Designing a nanobody against a UPF0147 protein

A tryptophan sits amid the helical binding site on UPF0147 protein QT00_C0002G0402, offering its broad aromatic ring to a nanobody binder. All structures and binding effects here are predictions and may be mistaken.

Target sequence: MCMQLVNNMEMDEINRLLDEINEDRTVPRNIRNLVQEAKNNLNGKQELPVRINSAISILDEVSNDSNIPIYSRTQIWNIVSMLEVMNERAKV

Starting nanobody: DVQLVESGGGLVQPGGSLRLSCAASESIFRNYAMAWYRQGPGEQRELVAVIFISGTPKYADSVKGRFTISRDNAKNMVYLLMSNLRPEDTAVYYCNRLLGGPWGQGTQVTVSS

This is the structural model for those sequences.
């Protein structure tokens, strides 16, 4: 019931945060491309847990890139945390 | 209503070790990535380490290889094991959710010979 509405709202917020990184011209292009790939997977056709885990995998890889600005790394870690919460909520 | 209590700080010689503890209320702890921050004299508060709900840790470059963050979800505890401490690690250490919130008192770590 309310679970679907909560997931949709959180997904919209996550997508907005991902777009913020993609639009930040201080973030290297290769990193922005990977963030876009994570967003594409997150919004794809697979089951929600598969989409979430695929996005987390890509974003974790991005966060380890030595070229990422510190503030962007922290924001990516925040997005991963939001995705983990959504994933844990589905298990209950 | 106490939400975050840091402890375990103290005076230690360079090269020494300390283990910091953070007791958090369930409402702060459950469903959140937890983090340690520090603020040195005259410095801004900086992120030191993160521990995700999954137990996956991440570290600031300055402490990687020397510090270990962990969490005990059953006890709502977060820990920071600090090894090979240096004078530049001198700071007040704070725990919080990754996104922040109200701050606790922190725990002072002083690394001095």
């Amino acid at each position: 019931m309310c679970m679907q509405l909560v997931n949709n709202m959180e997904m919209d917020e996550i997508n907005r945060l991902l777009d913020e990184i993609n639009e930040d011209r201080t973030v290297p292009r290769n990193i922005r491309n990977l963030v876009q790939e994570a967003k594409n997977n997150l919004n794809g056709k697979q089951e929600l847990p598969v989409r979430i885990n695929s996005a987390i995998s890509i974003l974790d890889e991005v966060s380890n890139d030595s070229n990422i600005p510190i503030y962007s790394r922290t924001q990516i870690w925040n997005i991963v945390s939001m995705l983990e919460v959504m994933n844990e909520r589905a298990k209950v | 209503d106490v939400q975050l209590v840091e402890s375990g700080g103290g005076l230690v010689q360079p090269g020494g070790s300390l283990r910091l503890s953070c007791a958090a209320s369930e409402s702060i702890f459950r469903n959140y990535a937890m983090a340690w921050y520090r603020q040195g004299p005259g410095e801004q508060r900086e992120l030191v380490a993160v521990i995700f709900i999954s137990g996956t840790p991440k570290y600031a470059d300055s402490v990687k290889g020397r510090f270990t963050i962990s969490r005990d979800n059953a006890k709502n505890m977060v820990y920071l094991l600090m090894s090979n401490l240096r004078p530049e690690d001198t700071a007040v250490y704070y725990c919080n959710r990754l996104l922040g919130g109200p701050w606790g008192q922190g725990t002072q770590v002083t690394v001095s010979s």

Numbering runs sequentially along each chain, with no antibody scheme. Each trial makes substitutions in the working design, the best binder so far.

Q: Would I53P, in CDR2, strengthen the grip on the target?

A: Yes, predicted binding strengthens, and I53P enters the working design. The binder's Ile53 touches the target's Val85 and forms a backbone hydrogen bond to Glu84. Proline, which has no backbone NH, keeps only the Val85 contact. Elsewhere, binder Leu99 gains target Gln75, while binder Asp61 loses its salt bridge to target Arg73. These changes do not readily explain the improvement.

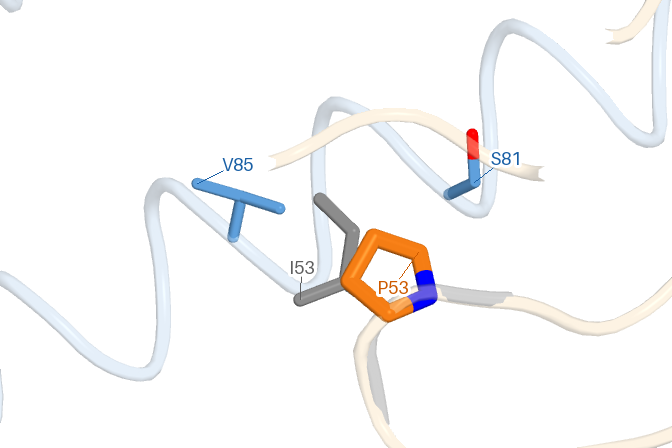
I53P beside the target's Ser81 and Val85, with the old side chain gray, the new one orange and target residues blue. The close-ups each come from a single predicted structure, whose polar contacts are dashed; the description keeps to bonds found in a majority of the models.

Q: Is F52T/K58E, in CDR2, affinity-enhancing, affinity-reducing or neutral?

A: Strongly affinity-reducing by prediction, with no reliable placement on the target. The binder's Phe52 lies against the target's Trp77, Val80 and Ser81, while its Lys58 touches Trp77 and forms a salt bridge with Asp60. Threonine offers less surface and glutamate may repel Asp60, so either could be responsible.

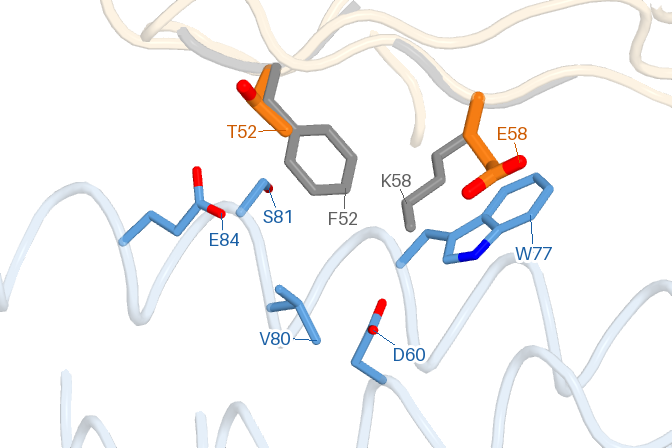
F52T/K58E with the target's Asp60, Trp77, Val80, Ser81 and Glu84.

Q: How does K58H/L99V bind compared with the working design?

A: Far more weakly, the prediction says, and its position is uncertain. Histidine is shorter than lysine and mostly uncharged, a poor partner for the target's Asp60. In CDR3, valine may fall short of the target's Thr74, Gln75 and Asn78, which leucine reaches. The two effects cannot be separated.

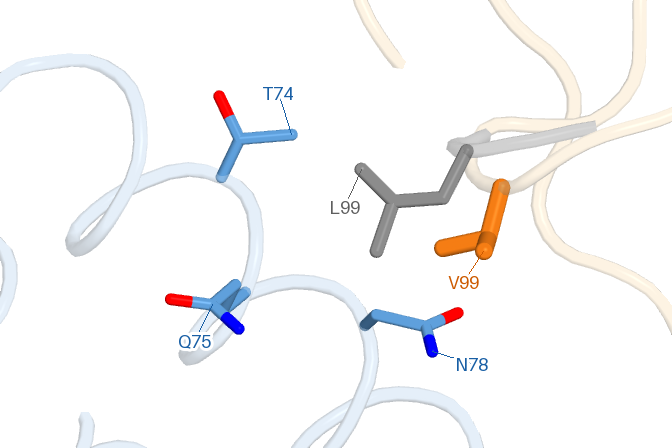
L99V with the target's Thr74, Gln75 and Asn78.

Q: Would V50G/F52W tighten the binder's hold?

A: No, the predicted hold is much weaker, and no convincing complex forms. The binder's Val50 and Phe52, in CDR2, both rest on the target's Trp77. Removing one side chain and enlarging the other probably disturbs the fit around that ring.

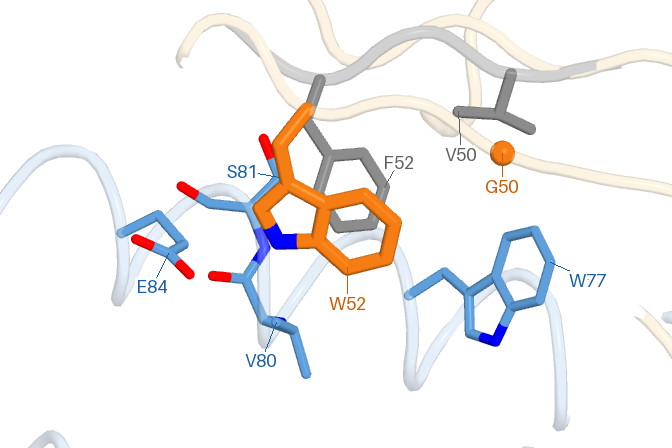
V50G/F52W with the target's Trp77, Val80, Ser81 and Glu84.

Q: How should V50W be classified?

A: It is predicted to reduce affinity sharply, leaving no dependable binding arrangement. The binder's small Val50 already touches the target's Trp77, so a tryptophan there probably lacks room.

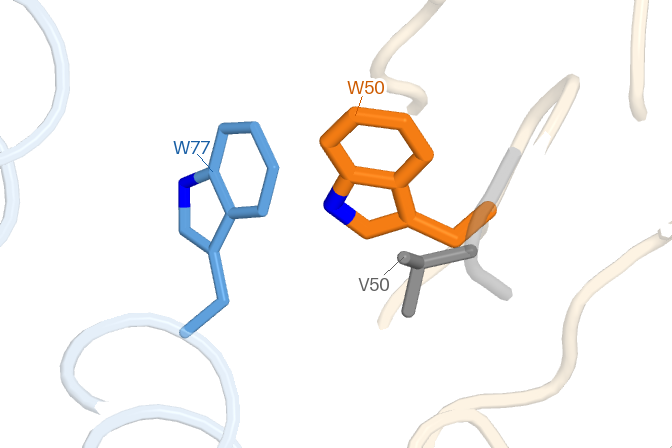
V50W with the target's Trp77.

Q: How does P53L/Y59V, in CDR2, compare with the working design?

A: Its modelled binding is much weaker. Leu53 trades proline's contact with the target's Val85 for packing and a backbone hydrogen bond with Glu84. Val59 loses tyrosine's faint contact with target Trp77. Binder Lys58 gains a hydrogen bond to target Asn64, but binder Leu47 and Leu98 leave target Thr74, and binder Leu99 leaves target Gln75. Neither substitution can be singled out.

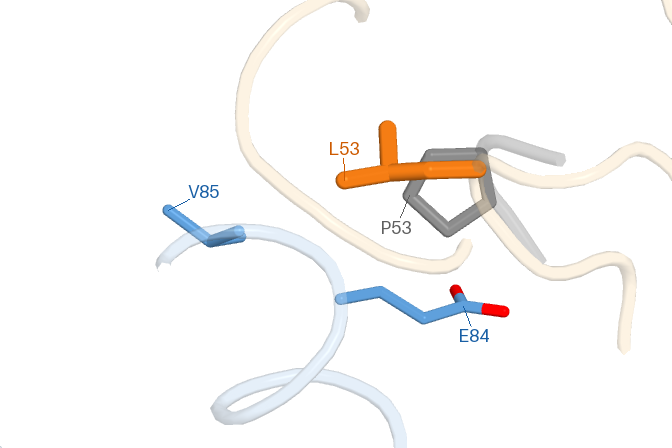
P53L with the target's Glu84 and Val85.

Q: Would F29V, in CDR1, improve the grip?

A: No, the predicted grip weakens. Neither side chain holds a steady contact with the target, and binder Pro53 and Ser54 even gain contacts with target Ser81 and Glu84, respectively. The interface does not explain the loss, though phenylalanine may support the loop from within.

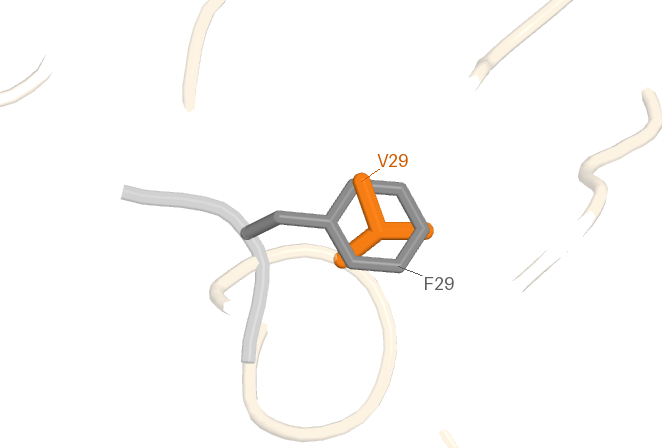
F29V, with no target residue near enough to draw.

Q: Does L99G enhance affinity, reduce it or leave it alone?

A: It greatly reduces predicted affinity, and the binder cannot be placed with confidence. Glycine removes the side chain that meets the target's Thr74, Gln75 and Asn78, and it may also loosen CDR3.

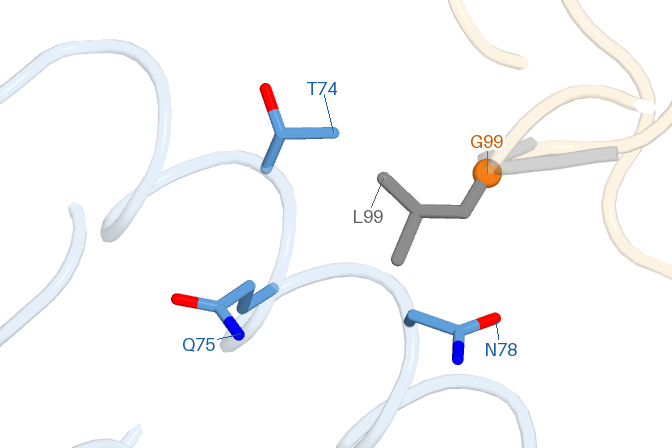
L99G with the target's Thr74, Gln75 and Asn78.

Q: How does N31L, in CDR1, bind relative to the working design?

A: It is expected to bind far more weakly, with no trustworthy pose. The binder's Asn31 only grazes the target's Val85, too little contact to explain such a loss.

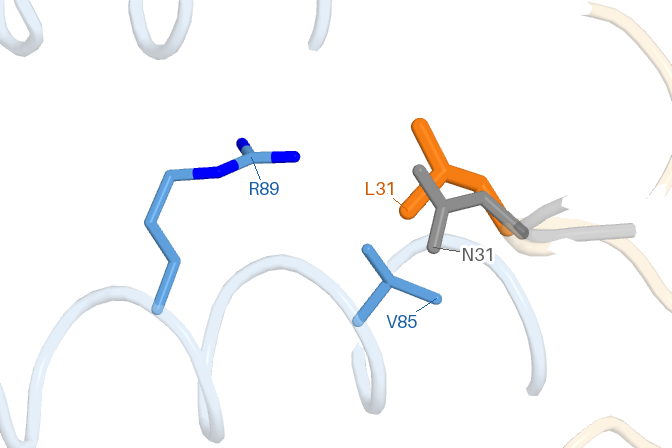
N31L with the target's Val85 and Arg89.

Q: Would F52W alone strengthen binding?

A: No, predicted binding falls steeply, and the complex is poorly defined. Phenylalanine fits against the target's Trp77, Val80 and Ser81. Tryptophan is also aromatic, but its larger ring system may not fit the same space.

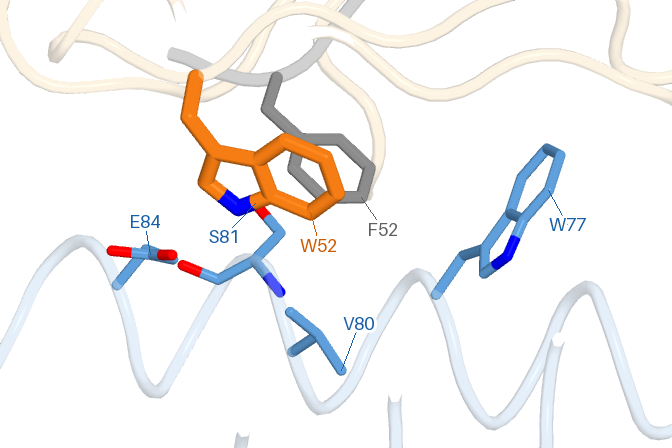
F52W with the target's Trp77, Val80, Ser81 and Glu84.

Q: Which affinity class does N31L/P53L fall into?

A: Affinity-enhancing, by prediction, and both substitutions join the working design. Both leucines pack on the target's Glu88, presumably along its carbon stem, in place of contacts with Val85. Leu53 also makes a backbone hydrogen bond to target Glu84, as does binder Ser54. Binder Tyr32 now meets target Val85 and binder Lys58 hydrogen-bonds to target Asn64, while CDR3 gives up target Thr74 and Gln75.

N31L fares badly alone, as does P53L paired with Y59V. The benefit therefore seems to depend on context, with Leu31 perhaps needing a suitable neighbor at position 53.

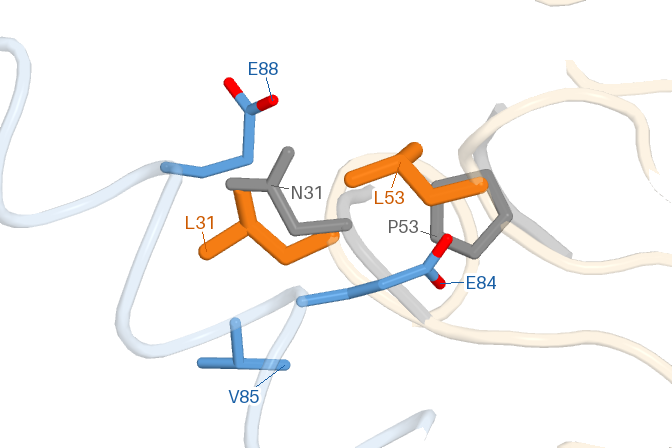
N31L/P53L with the target's Glu84, Val85 and Glu88.

Q: How does Y32H, in CDR1, measure up to the working design?

A: It binds more weakly in the prediction. Tyrosine's ring rests on the target's nonpolar Val85, and the smaller, more polar histidine keeps no lasting contact, a likely cause. Binder Leu53 also shifts its packing from target Glu88 to Glu84.

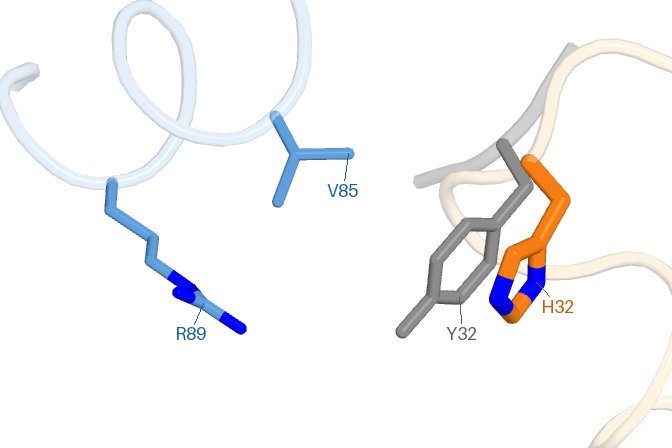
Y32H with the target's Val85 and Arg89.

Q: Would L98Y, in CDR3, give a firmer grip?

A: Yes, the predicted grip is firmer, and L98Y is carried forward. Tyrosine keeps leucine's packing on the target's Trp77 and Asn78, extends to Ser81 and hydrogen-bonds to Asn78. A ring with a polar tip seems suited to this partly aromatic, partly polar patch. Binder Lys58 adds a hydrogen bond to target Ser63 and binder Leu53 packs on target Glu84, though binder Val50 leaves Trp77.

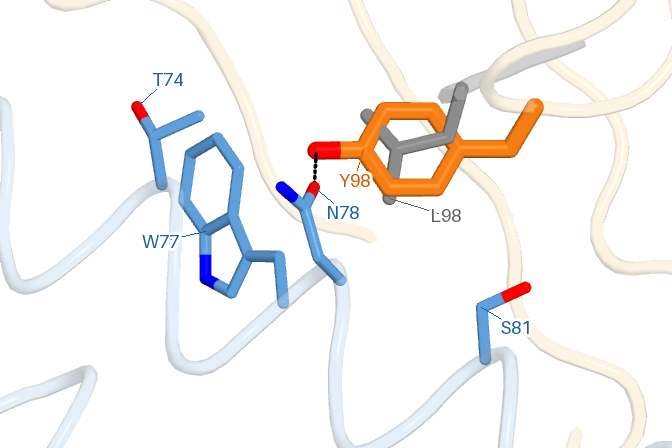
L98Y with the target's Thr74, Trp77, Asn78 and Ser81.

Q: Is Y32A enhancing, reducing or neutral for affinity?

A: Reducing, according to the prediction. Like histidine, alanine loses the target's Val85, which suggests that tyrosine's reach matters. Binder Tyr98 also leaves target Ser81 and swaps its Asn78 hydrogen bond for one to the Thr74 backbone. Contacts gained by binder Val50 and Ser54 do not appear to compensate.

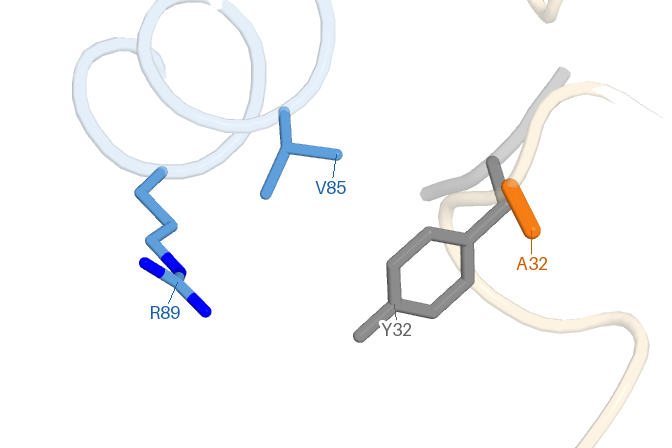
Y32A with the target's Val85 and Arg89.

Q: How does R30L, in CDR1, bind next to the working design?

A: Much more weakly, as modelled. Arginine only brushes the target's Glu88, and leucine makes no steady contact. Binder Tyr98 again leaves target Ser81 and moves its hydrogen bond from Asn78 to the Thr74 backbone. Losing a positive charge near an acidic patch may hurt, but the contacts hardly explain so large a drop.

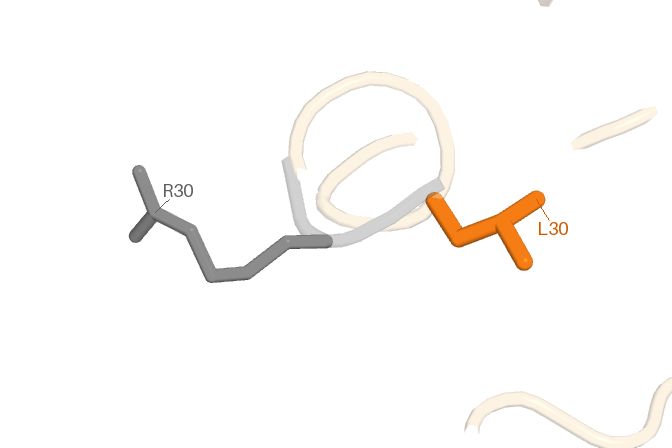
R30L, with no target residue within drawing range.

Q: Would F52I/L99W strengthen the interaction?

A: No, it is predicted to weaken greatly, with no credible docking. Isoleucine replaces the flat ring spanning the target's Trp77, Val80, Ser81 and Glu84, while tryptophan adds bulk where leucine meets Asn78. Either could spoil the fit.

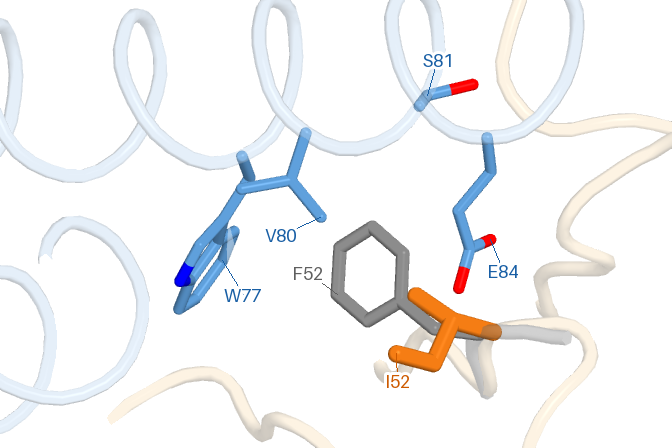
F52I with the target's Trp77, Val80, Ser81 and Glu84.

Q: How would L53A/L99K be classed for affinity?

A: As strongly reducing in the prediction, which finds no settled pose. Alanine could keep the backbone hydrogen bond to the target's Glu84, but offers little packing against Glu84 and Glu88. Lysine brings a charge to the snug contact with target Asn78. Their separate costs are unknown.

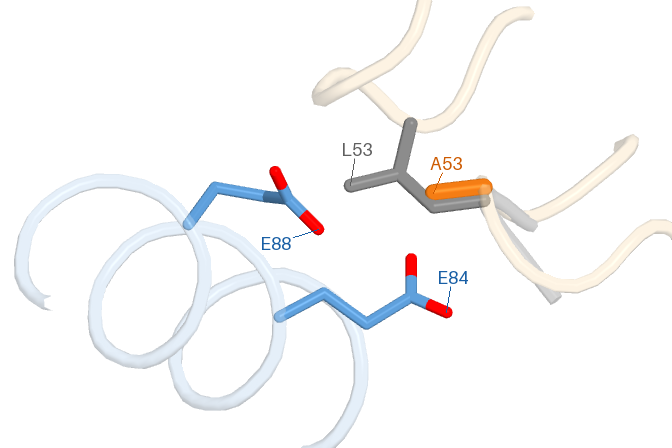
L53A with the target's Glu84 and Glu88.

Q: How does L53I bind compared with the working design?

A: About equally well by prediction, so leucine stays. Isoleucine keeps the backbone hydrogen bond to the target's Glu84 and the packing on Glu84 and Glu88, suggesting that either branched shape serves. Binder Lys64 comes near the like-charged target Arg73, with no evident net cost.

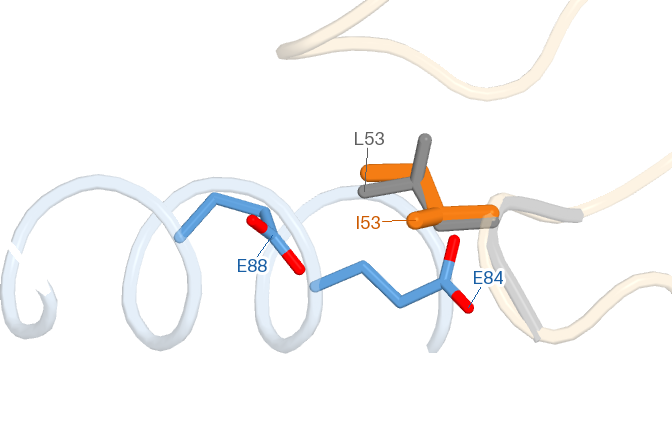
L53I with the target's Glu84 and Glu88.

Q: Would Y98F improve the hold on the target?

A: No, the predicted hold weakens. Phenylalanine still packs on the target's Trp77 and Asn78 but loses the Asn78 hydrogen bond and the Ser81 contact, although binder Leu99 picks up Ser81. Only the hydroxyl differs, so it probably contributes to tyrosine's advantage.

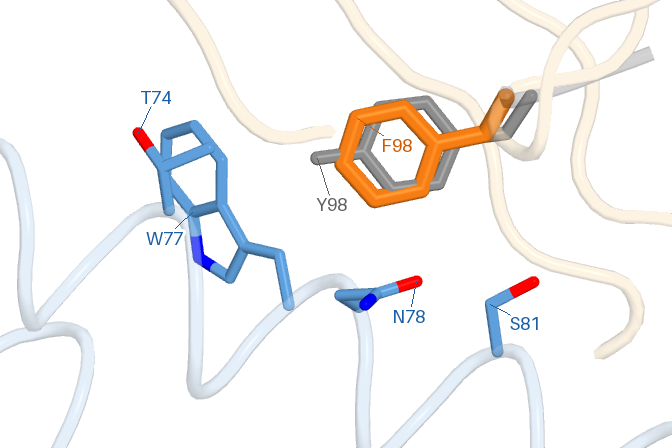
Y98F with the target's Thr74, Trp77, Asn78 and Ser81.

The best design overall carries N31L/I53L/L98Y relative to the start. It has a confidently modelled interface and is predicted to bind far better than the starting nanobody.

Final nanobody: DVQLVESGGGLVQPGGSLRLSCAASESIFRLYAMAWYRQGPGEQRELVAVIFLSGTPKYADSVKGRFTISRDNAKNMVYLLMSNLRPEDTAVYYCNRYLGGPWGQGTQVTVSS

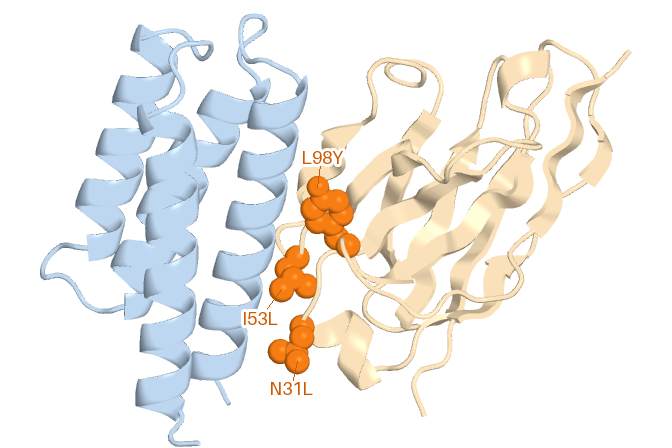
The final complex, with the target pale blue, the binder pale orange and side chains that differ from the start as orange spheres.

The predictions favor surrounding the target's Trp77 with the binder's Leu47, Phe52, Lys58 and Tyr98. Position 52 does best as phenylalanine, and position 98 as a ring with a hydroxyl for target Asn78, supported by leucine at 99. Lys58 supplies a positive charge for target Asp60 and hydrogen bonds to Ser63 and Asn64, while binder Asp61 pairs with target Arg73.

Farther along the helix, they favor binder Tyr32 on target Val85, backbone hydrogen bonds from binder positions 53 and 54 to target Glu84, and Leu31 together with leucine or isoleucine at 53 against target Glu88.

They disfavor tryptophan at binder position 50 or 52, glycine at 99, smaller residues at 32, and Leu31 alongside Pro53. Replacing Lys58 also fares poorly, though it is tested only in pairs. The binder's Phe29 and Arg30 are best kept, even though they make little or no contact with the target.